# Reading an antibody interface, edit by edit

The surface this antibody covers is mostly helical, with acidic and basic side chains set among hydrophobic ones. It belongs to an ABM domain-containing protein from Nitrospiraceae, and the binder is an Fv made of a heavy chain (HC) and a light chain (LC). Every structure and every change in binding here is a computed prediction, not a measurement.

Target sequence: MIYAVARMTIPFKKLDEAVEILSSVTQRTRVESGCVGCNVYRDVDSKNAVMIEEIWKNEKDLERHLRSDDYQKVLLVAEMASAPPEIRFYTVLRTTGVETVEKARTAGEEEKNT

Starting binder: VH: EVQLQESGPSLVKPSQTLSLTCSVTGDSITFALASWIRKFPGNKLEYMGYIDPFGIIFYHPSLKSRISITRDTSKNQYYLQLNSVTTEDTATYYCARGFNQYWGQGTSVTVSS VL: DIVLTQSPATLSVTPGDSVSLSCRASQSVEFFLHWYQQKSHESPRLLIKYASTLESGIPSRFSGSGSGTDFTLSINSVETEDFGMYFCQQLFSQVPTFGGGTKLEIK

Backbone model:
């Protein structure tokens, strides 16, 4: 599983355009083979920052996406940015859920009861 | 303000290579997207290709065998080469920033004996 | 290749008239369509981006509408400075393409 992130700082006057383009891209990307999820986020503390989050089943499906017309639109938005985009790919070896939180909180209660 | 200026020969002989330079002022071309477009006699526009922010190049399929787009970020310049030109390559050549947000003035090139 | 068909090829009008220029795509380009104006001896100028967004510095008499395959550039009350060529461009595919243009000329 590959976790892909692109973070961009967009001038305010171009921000609405950037968000509209990225929203269109995420809608199409979600239905691509091998896409587990695709979302666009805005940074509450940096109002001109936008981030695309993509989750891919494997590297092969990600590479096909990176060569696609849709990824070209991500590059179009990246060209609007005031600084080079921050693009990162993480290989995910293991995923855990809420049980990780439960385990940590239960362990803390056991220490205090001792 | 971003400004683009094309330069190169106005006359090229058939079978030669057309070489054009696009000089950019007002912003760095590092991580910028640039396009080459030409306008034929009769007002037809052709998108020739572009270089993306990472330096990856995309060409119009009809030109792929004879076109080259490159850049030199230290000089803030883009370059176009078109090999084996014919009279059908007579056109006004433009460079543009982004997907055609900022255009150069254009340079007229005639291919003739 | 995505083909853009512009109509009419030539449109003759009197200043003060309102006009509409058509651009039709051979397949959906969603909203990824730009409109340009090019006057004699000038470079193209971006008027409308992404089907309907007016570019900064362009007069409000220009507007764009449409999505998918059918797009319209409207000019409300044509002024003498508006005569020239108008092109549409799709940016949906990896290699953008242009329409054949509409010439707006004085009647």
């Amino acid at each position: 599983m590959i976790y892909a992130v692109a973070r961009m700082t967009i001038p305010f006057k171009k921000l609405d355009e950037a968000v509209e383009i990225l929203s269109s891209v995420t809608q199409r990307t979600r239905v691509e083979s091998g896409c587990v999820g695709c979302n666009v986020y805005r940074d509450v503390d940096s109002k001109n920052a936008v981030m695309i989050e993509e989750i891919w089943k494997n590297e092969k499906d990600l590479e096909r996406h990176l060569r696609s017309d849709d990824y070209q639109k991500v590059l179009l938005v990246a060209e609007m940015a005031s600084a080079p985009p921050e693009i990162r790919f993480y290989t995910v070896l293991r995923t855990t859920g809420v049980e990780t939180v439960e385990k940590a909180r239960t362990a803390g209660e056991e220490e205090k009861n001792t | 303000e971003v400004q683009l200026q094309e330069s190169g020969p106005s006359l090229v002989k058939p079978s030669q290579t057309l070489s054009l330079t696009c000089s950019v002022t007002g912003d760095s071309i590092t991580f910028a997207l640039a396009s080459w477009i030409r306008k034929f006699p009769g007002n037809k526009l052709e998108y020739m290709g572009y270089i993306d922010p990472f330096g990856i190049i995309f060409y119009h399929p009809s030109l792929k065998s004879r076109i080259s787009i490159t850049r030199d970020t230290s000089k803030n310049q883009y370059y176009l080469q078109l090999n084996s030109v014919t009279t059908e390559d007579t056109a006004t050549y433009y460079c543009a920033r982004g997907f055609n947000q900022y255009w150069g003035q254009g340079t007229s090139v005639t291919v003739s004996s | 290749d995505i083909v853009l068909t512009q109509s009419p090829a030539t449109l003759s009008v009197t200043p003060g008239d309102s006009v509409s220029l058509s651009c039709r795509a051979s397949q959906s380009v969603e909203f990824f369509l730009h409109w340009y104006q090019q006057k004699s001896h000038e470079s193209p100028r971006l008027l409308i981006k992404y089907a309907s967004t007016l570019e900064s510095g362009i007069p409000s008499r220009f507007s764009g509408s449409g999505s998918g395959t059918d797009f319209t550039l409207s000019i409300n009350s044509v002024e003498t400075e508006d005569f020239g060529m108008y092109f549409c461009q799709q940016l949906f595919s990896q290699v953008p393409t242009f329409g054949g243009g509409t010439k707006l000329e004085i009647k």

Numbering is sequential along each chain and follows no antibody scheme. Binder residues carry HC or LC, while unprefixed residues are the target's. Each design edits the current lead, initially the starting binder, and is compared with it.

## LC Glu30Ile

How does LC Glu30Ile alter the interaction? The predicted interaction is greatly diminished. In CDR-L1, LC Glu30 hydrogen-bonds to Ser24 and forms a salt bridge with Arg28. Isoleucine can do neither, which may be why no reliable binding arrangement emerges. The starting binder stays the current lead.

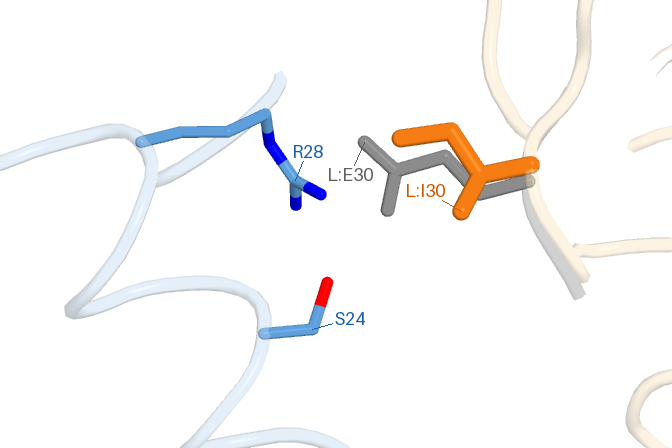
LC Glu30Ile is laid onto the earlier pose near Ser24 and Arg28, with the old side chain gray, the new one orange and target residues blue. The close-ups each come from a single predicted structure, whose polar contacts are dashed; some don't hold up in repeat predictions, and the text doesn't count them.

## HC Pro53Gln

Is binding enhanced by HC Pro53Gln? Yes, it is predicted to be enhanced. The CDR-H2 proline only grazes Leu75 and Glu79. Glutamine rests against Leu75 and hydrogen-bonds to its backbone and to Glu79, so a longer side chain with an amide tip seems to satisfy polar groups that proline cannot. This design becomes the current lead.

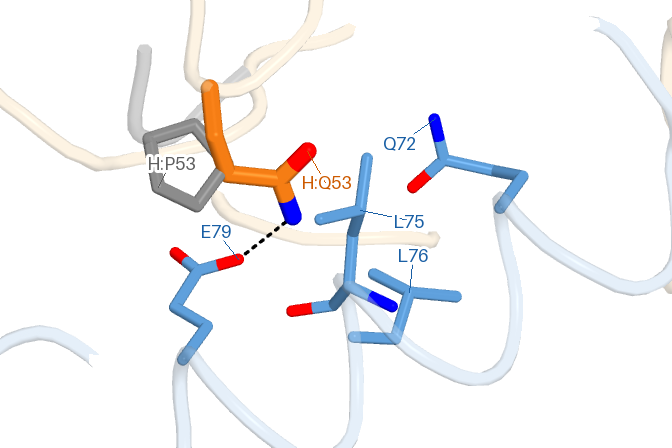
HC Pro53Gln is shown with Gln72, Leu75, Leu76 and Glu79.

## LC Glu30Asp + LC Phe32Arg

Does LC Glu30Asp + LC Phe32Arg gain or lose affinity? It loses a great deal of predicted affinity, and its placement on the target becomes uncertain. Aspartate keeps the charge but may be too short for Ser24 and Arg28. Arginine replaces a ring lying against Ile21, Ser24 and Lys73, and brings positive charge to an already basic patch. Either could be responsible, and both are dropped.

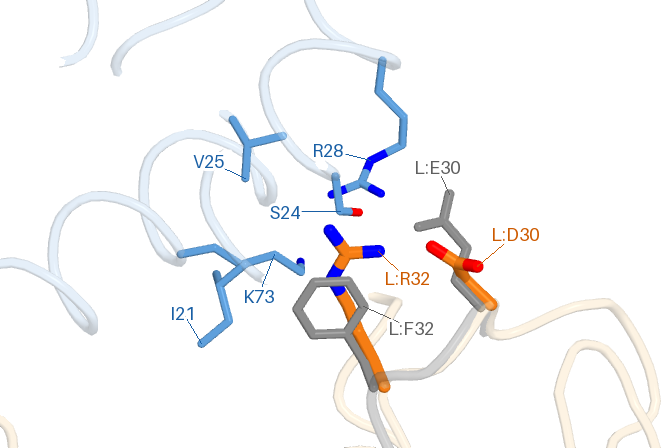
LC Glu30Asp + LC Phe32Arg is laid onto the earlier pose beside Ile21, Ser24, Val25, Arg28 and Lys73.

## LC Thr53Arg

Is LC Thr53Arg an upgrade or a downgrade? In the prediction, an upgrade. The CDR-L2 threonine has no lasting contact with the target. Arginine lies along Glu17, hydrogen-bonds to the backbone of Asp16 and forms a salt bridge with Glu20. Its length and positive charge plausibly suit this acidic stretch of helix, and the edit joins the current lead.

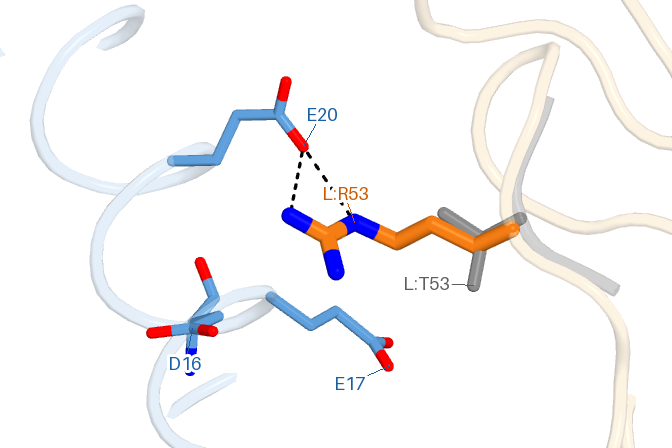
LC Thr53Arg is shown with Asp16, Glu17 and Glu20.

## HC Ile56Val + LC Gln94Arg

Does HC Ile56Val + LC Gln94Arg weaken or strengthen binding? It strengthens predicted binding. HC position 56 makes no consistent contact with either side chain. In CDR-L3, LC Arg94 keeps the glutamine's packing and backbone hydrogen bond with Asp69, adding a salt bridge there and a hydrogen bond to the backbone of Arg67. That is a tempting explanation, but a paired change cannot assign credit. Both edits are carried forward.

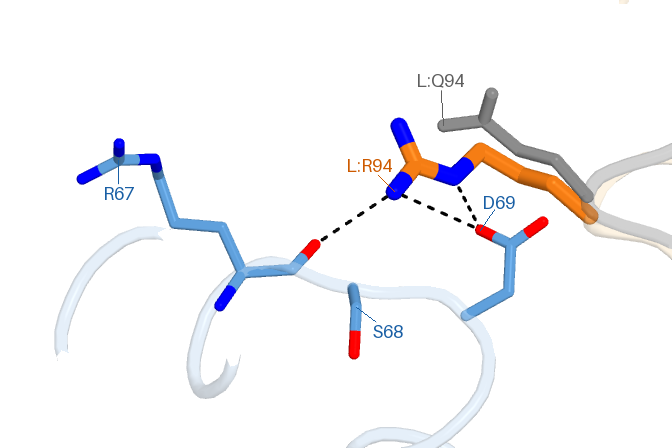
LC Gln94Arg is shown with Arg67, Ser68 and Asp69.

## HC Leu33Phe + LC Val29Ile

What does HC Leu33Phe + LC Val29Ile do to the interaction? The modelled interaction is diminished. In CDR-H1, HC Leu33 nestles against Gln72 and Leu76. Phenylalanine keeps the backbone hydrogen bond to Glu79 but trades Gln72 for Leu75, while nearby HC Phe31 leaves Ala78, Glu79 and Pro85 for Pro84. LC position 29 has no regular target contact before or after. Neither edit is kept.

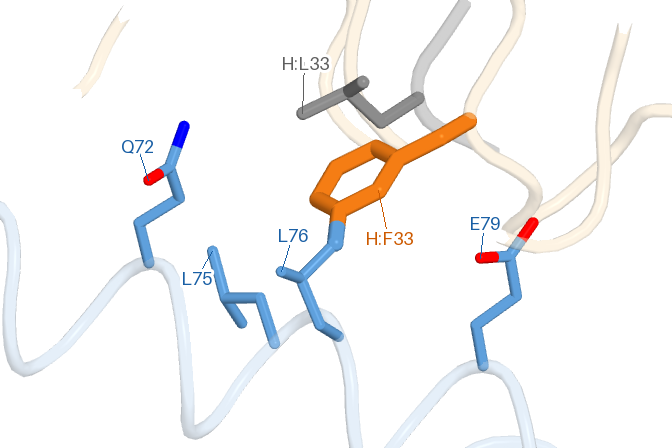
HC Leu33Phe is shown with Gln72, Leu75, Leu76 and Glu79.

## HC Leu33Phe

Does HC Leu33Phe alone enhance binding? No, predicted binding is diminished, so this edit is enough to cause a loss. The ring now leans on Leu75 and Glu79 instead of Gln72 and Leu76, and HC Phe31 shifts as before. Leucine seems the better fit for this space, and it stays.

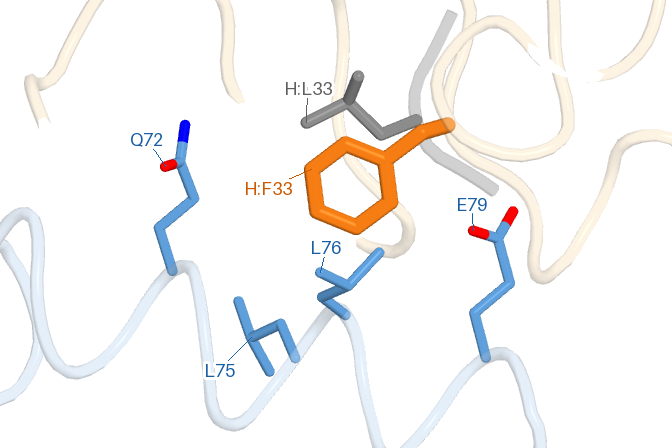
HC Leu33Phe is shown among Gln72, Leu75, Leu76 and Glu79.

## HC Phe99Ala

Does HC Phe99Ala lose or gain affinity against the current lead? It loses computed affinity. The CDR-H3 ring covers Leu76, whereas alanine merely brushes Leu76 and Glu79, and HC Phe31 again slides toward Pro84. A methyl group is probably too small to shield the target's leucine, so the phenylalanine is retained.

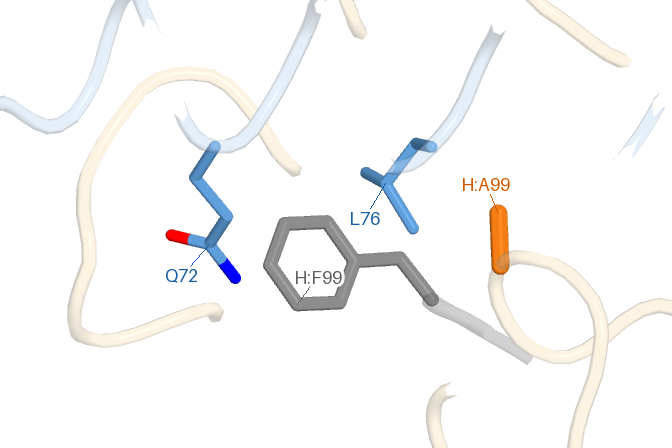
HC Phe99Ala is shown with Gln72 and Leu76.

## HC Gln101Glu + LC Ser52Lys

Is HC Gln101Glu + LC Ser52Lys a step up or a step down? Neither; the prediction is a sideways move. HC Gln101 scarcely meets Glu17, and glutamate puts a like charge near it. LC position 52 finds no stable partner as serine or lysine. Any repulsion may be mild at the rim of the interface, or offset by the other edit. The current lead stands.

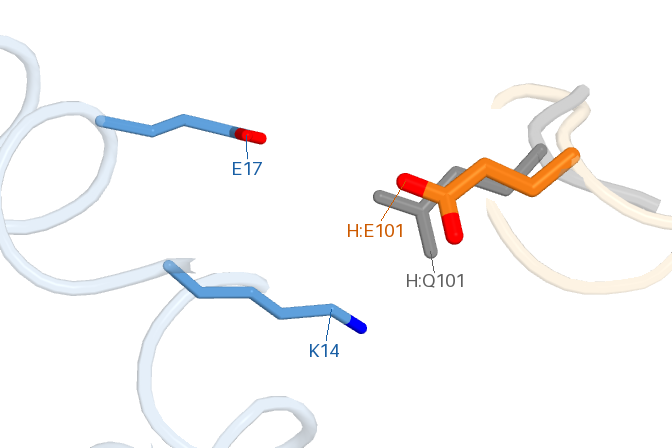
HC Gln101Glu is shown with Lys14 and Glu17.

## LC Ser52Lys

Does LC Ser52Lys by itself weaken or strengthen binding? Neither; predicted binding holds steady. This time the lysine forms a salt bridge with Glu20, where serine had no partner. LC Arg53 already pairs with Glu20, so another positive charge may add little. The edit is left out.

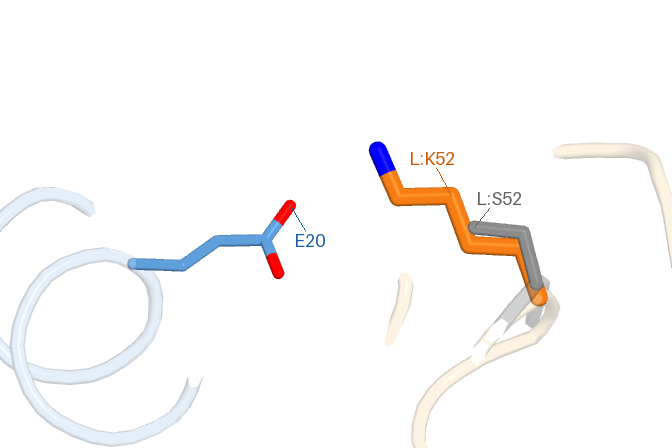
LC Ser52Lys is shown with Glu20.

## LC Arg94Ser

How does LC Arg94Ser change the interaction? It leaves the predicted interaction essentially unaltered. Serine gives up the salt bridge and packing with Asp69 and the hydrogen bond to Arg67, keeping only its own backbone hydrogen bond to Asp69. Arginine's side-chain contacts therefore look dispensable, and the earlier gain from HC Ile56Val + LC Gln94Arg remains unexplained. The current lead keeps arginine.

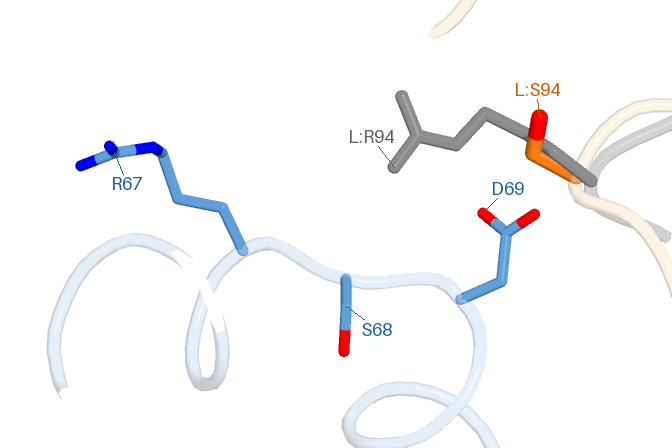
LC Arg94Ser is shown with Arg67, Ser68 and Asp69.

## HC Phe31Arg

Is binding enhanced by HC Phe31Arg? No, it is expected to be diminished. The CDR-H1 ring sits against Ala78, Glu79 and Pro85. Arginine instead touches Ala83 and hydrogen-bonds to the backbone of Ala81, while HC Leu33 loses its hold on Gln72 and Leu76. This largely nonpolar patch appears to prefer a ring to a flexible charged chain, and the edit is discarded.

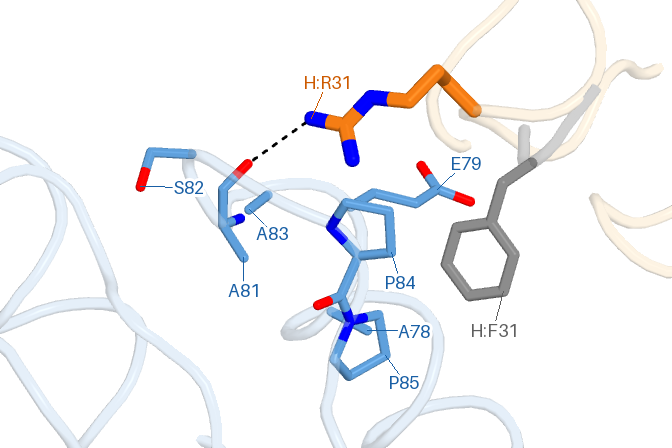
HC Phe31Arg is shown with Ala78, Glu79 and Ala81 through Pro85.

## HC Asp52Gly

Does HC Asp52Gly gain affinity or lose it? Predicted affinity falls sharply. The aspartate only skims Gln72, and glycine has no persistent contact, yet the binder shifts on the target and HC Phe31 loses its usual partners. So slight a direct contact cannot explain the loss. Perhaps aspartate supports the shape of CDR-H2, which glycine would loosen. Aspartate stays.

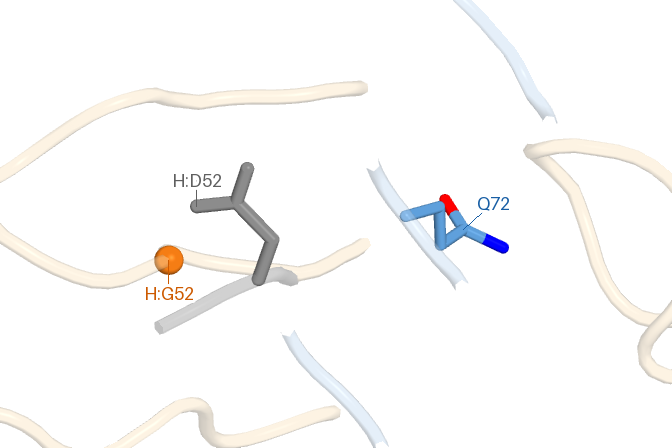
HC Asp52Gly is shown with Gln72.

## LC Glu30Ile

Made on the current lead, is LC Glu30Ile an upgrade or a downgrade? A large predicted downgrade. With the bonds to Ser24 and Arg28 removed, there is again no dependable pose. The edits adopted elsewhere apparently cannot compensate, and glutamate remains.

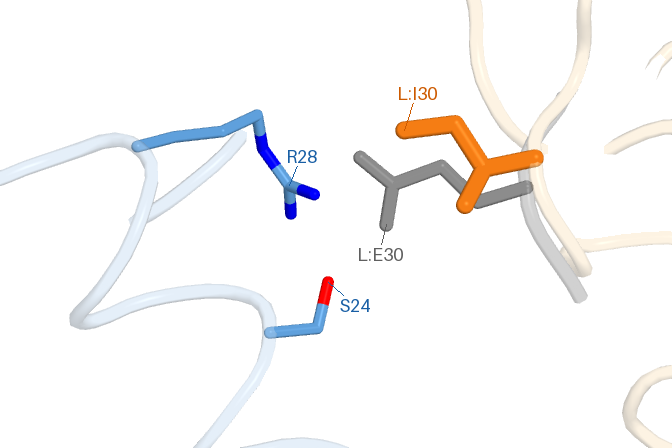
LC Glu30Ile is laid onto the earlier pose beside Ser24 and Arg28.

## HC Phe31Arg + LC Val29Ile

Does HC Phe31Arg + LC Val29Ile strengthen or weaken binding? It weakens modelled binding. In place of the ring's packing, arginine makes only glancing contact with Glu79 and Ala81 through Pro84, and HC Leu33 again lets go of Gln72 and Leu76. LC Ile29, like valine, does not engage the target. The loss resembles that of HC Phe31Arg alone, and neither edit is adopted.

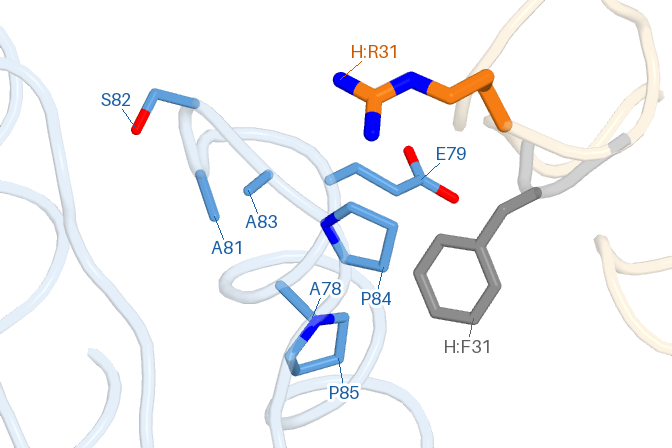
HC Phe31Arg is shown beside Ala78, Glu79 and Ala81 through Pro85.

## LC Lys49Arg

What effect does LC Lys49Arg have on the interaction? The computed interaction is about the same. This framework lysine lies against Glu17 and forms a salt bridge with it. Arginine preserves the bridge but not the packing, and LC Arg53 loses its hydrogen bond to Asp16. Either positive side chain seems to serve, and lysine stays.

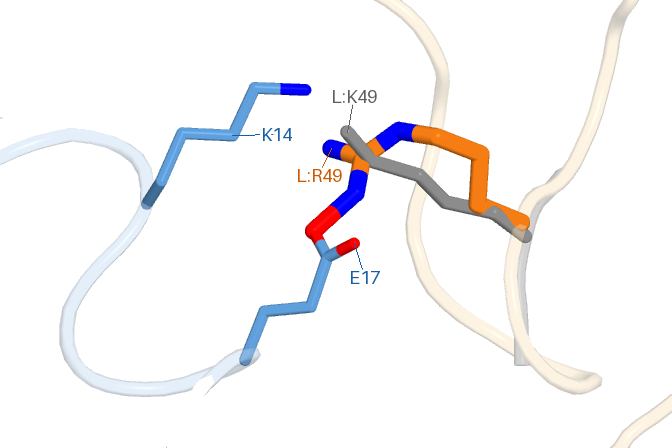
LC Lys49Arg is shown with Lys14 and Glu17.

## The best design and what this target asks for

The best design carries HC Pro53Gln + HC Ile56Val + LC Thr53Arg + LC Gln94Arg. It is predicted to bind far better than the starting binder, with a confidently modelled interface.

Final binder: VH: EVQLQESGPSLVKPSQTLSLTCSVTGDSITFALASWIRKFPGNKLEYMGYIDQFGVIFYHPSLKSRISITRDTSKNQYYLQLNSVTTEDTATYYCARGFNQYWGQGTSVTVSS VL: DIVLTQSPATLSVTPGDSVSLSCRASQSVEFFLHWYQQKSHESPRLLIKYASRLESGIPSRFSGSGSGTDFTLSINSVETEDFGMYFCQQLFSRVPTFGGGTKLEIK

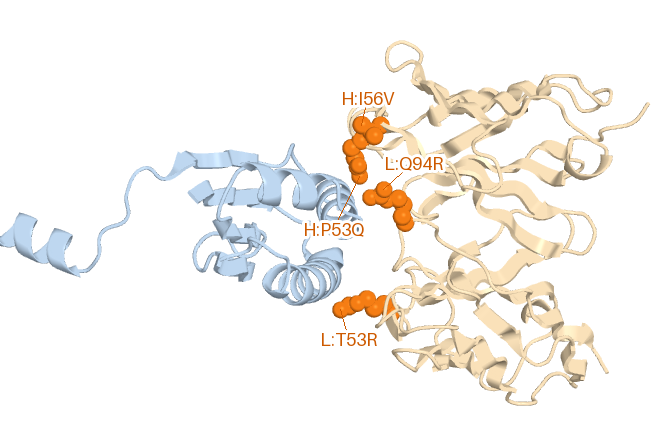
The whole final complex is shown with the target pale blue, the binder pale orange and the side chains that differ from the start as orange spheres.

On the light chain, the predictions favor matching the target's charges: glutamate at LC 30 for Ser24 and Arg28, arginine at LC 53 for Asp16, Glu17 and Glu20, and lysine or arginine at LC 49 for Glu17. Between these patches, LC Phe31, LC Phe32 and LC Tyr50 cover Ile21, though none is tested alone. LC 94 accepts arginine or serine, and extra positive charge at LC 52 brings no predicted benefit.

On the heavy chain, they favor phenylalanine at HC 31 against Ala78 and Pro85, leucine at HC 33 and phenylalanine at HC 99 over Leu76, and glutamine at HC 53 reaching Gln72 and Glu79. HC Phe54 on Leu75 and HC Arg97 paired with Glu79 add untested support. The predictions argue against a hydrophobic replacement for LC Glu30, arginine at HC 31, a bulky ring at HC 33, a small side chain at HC 99, and glycine in place of HC Asp52, however little that aspartate touches the target.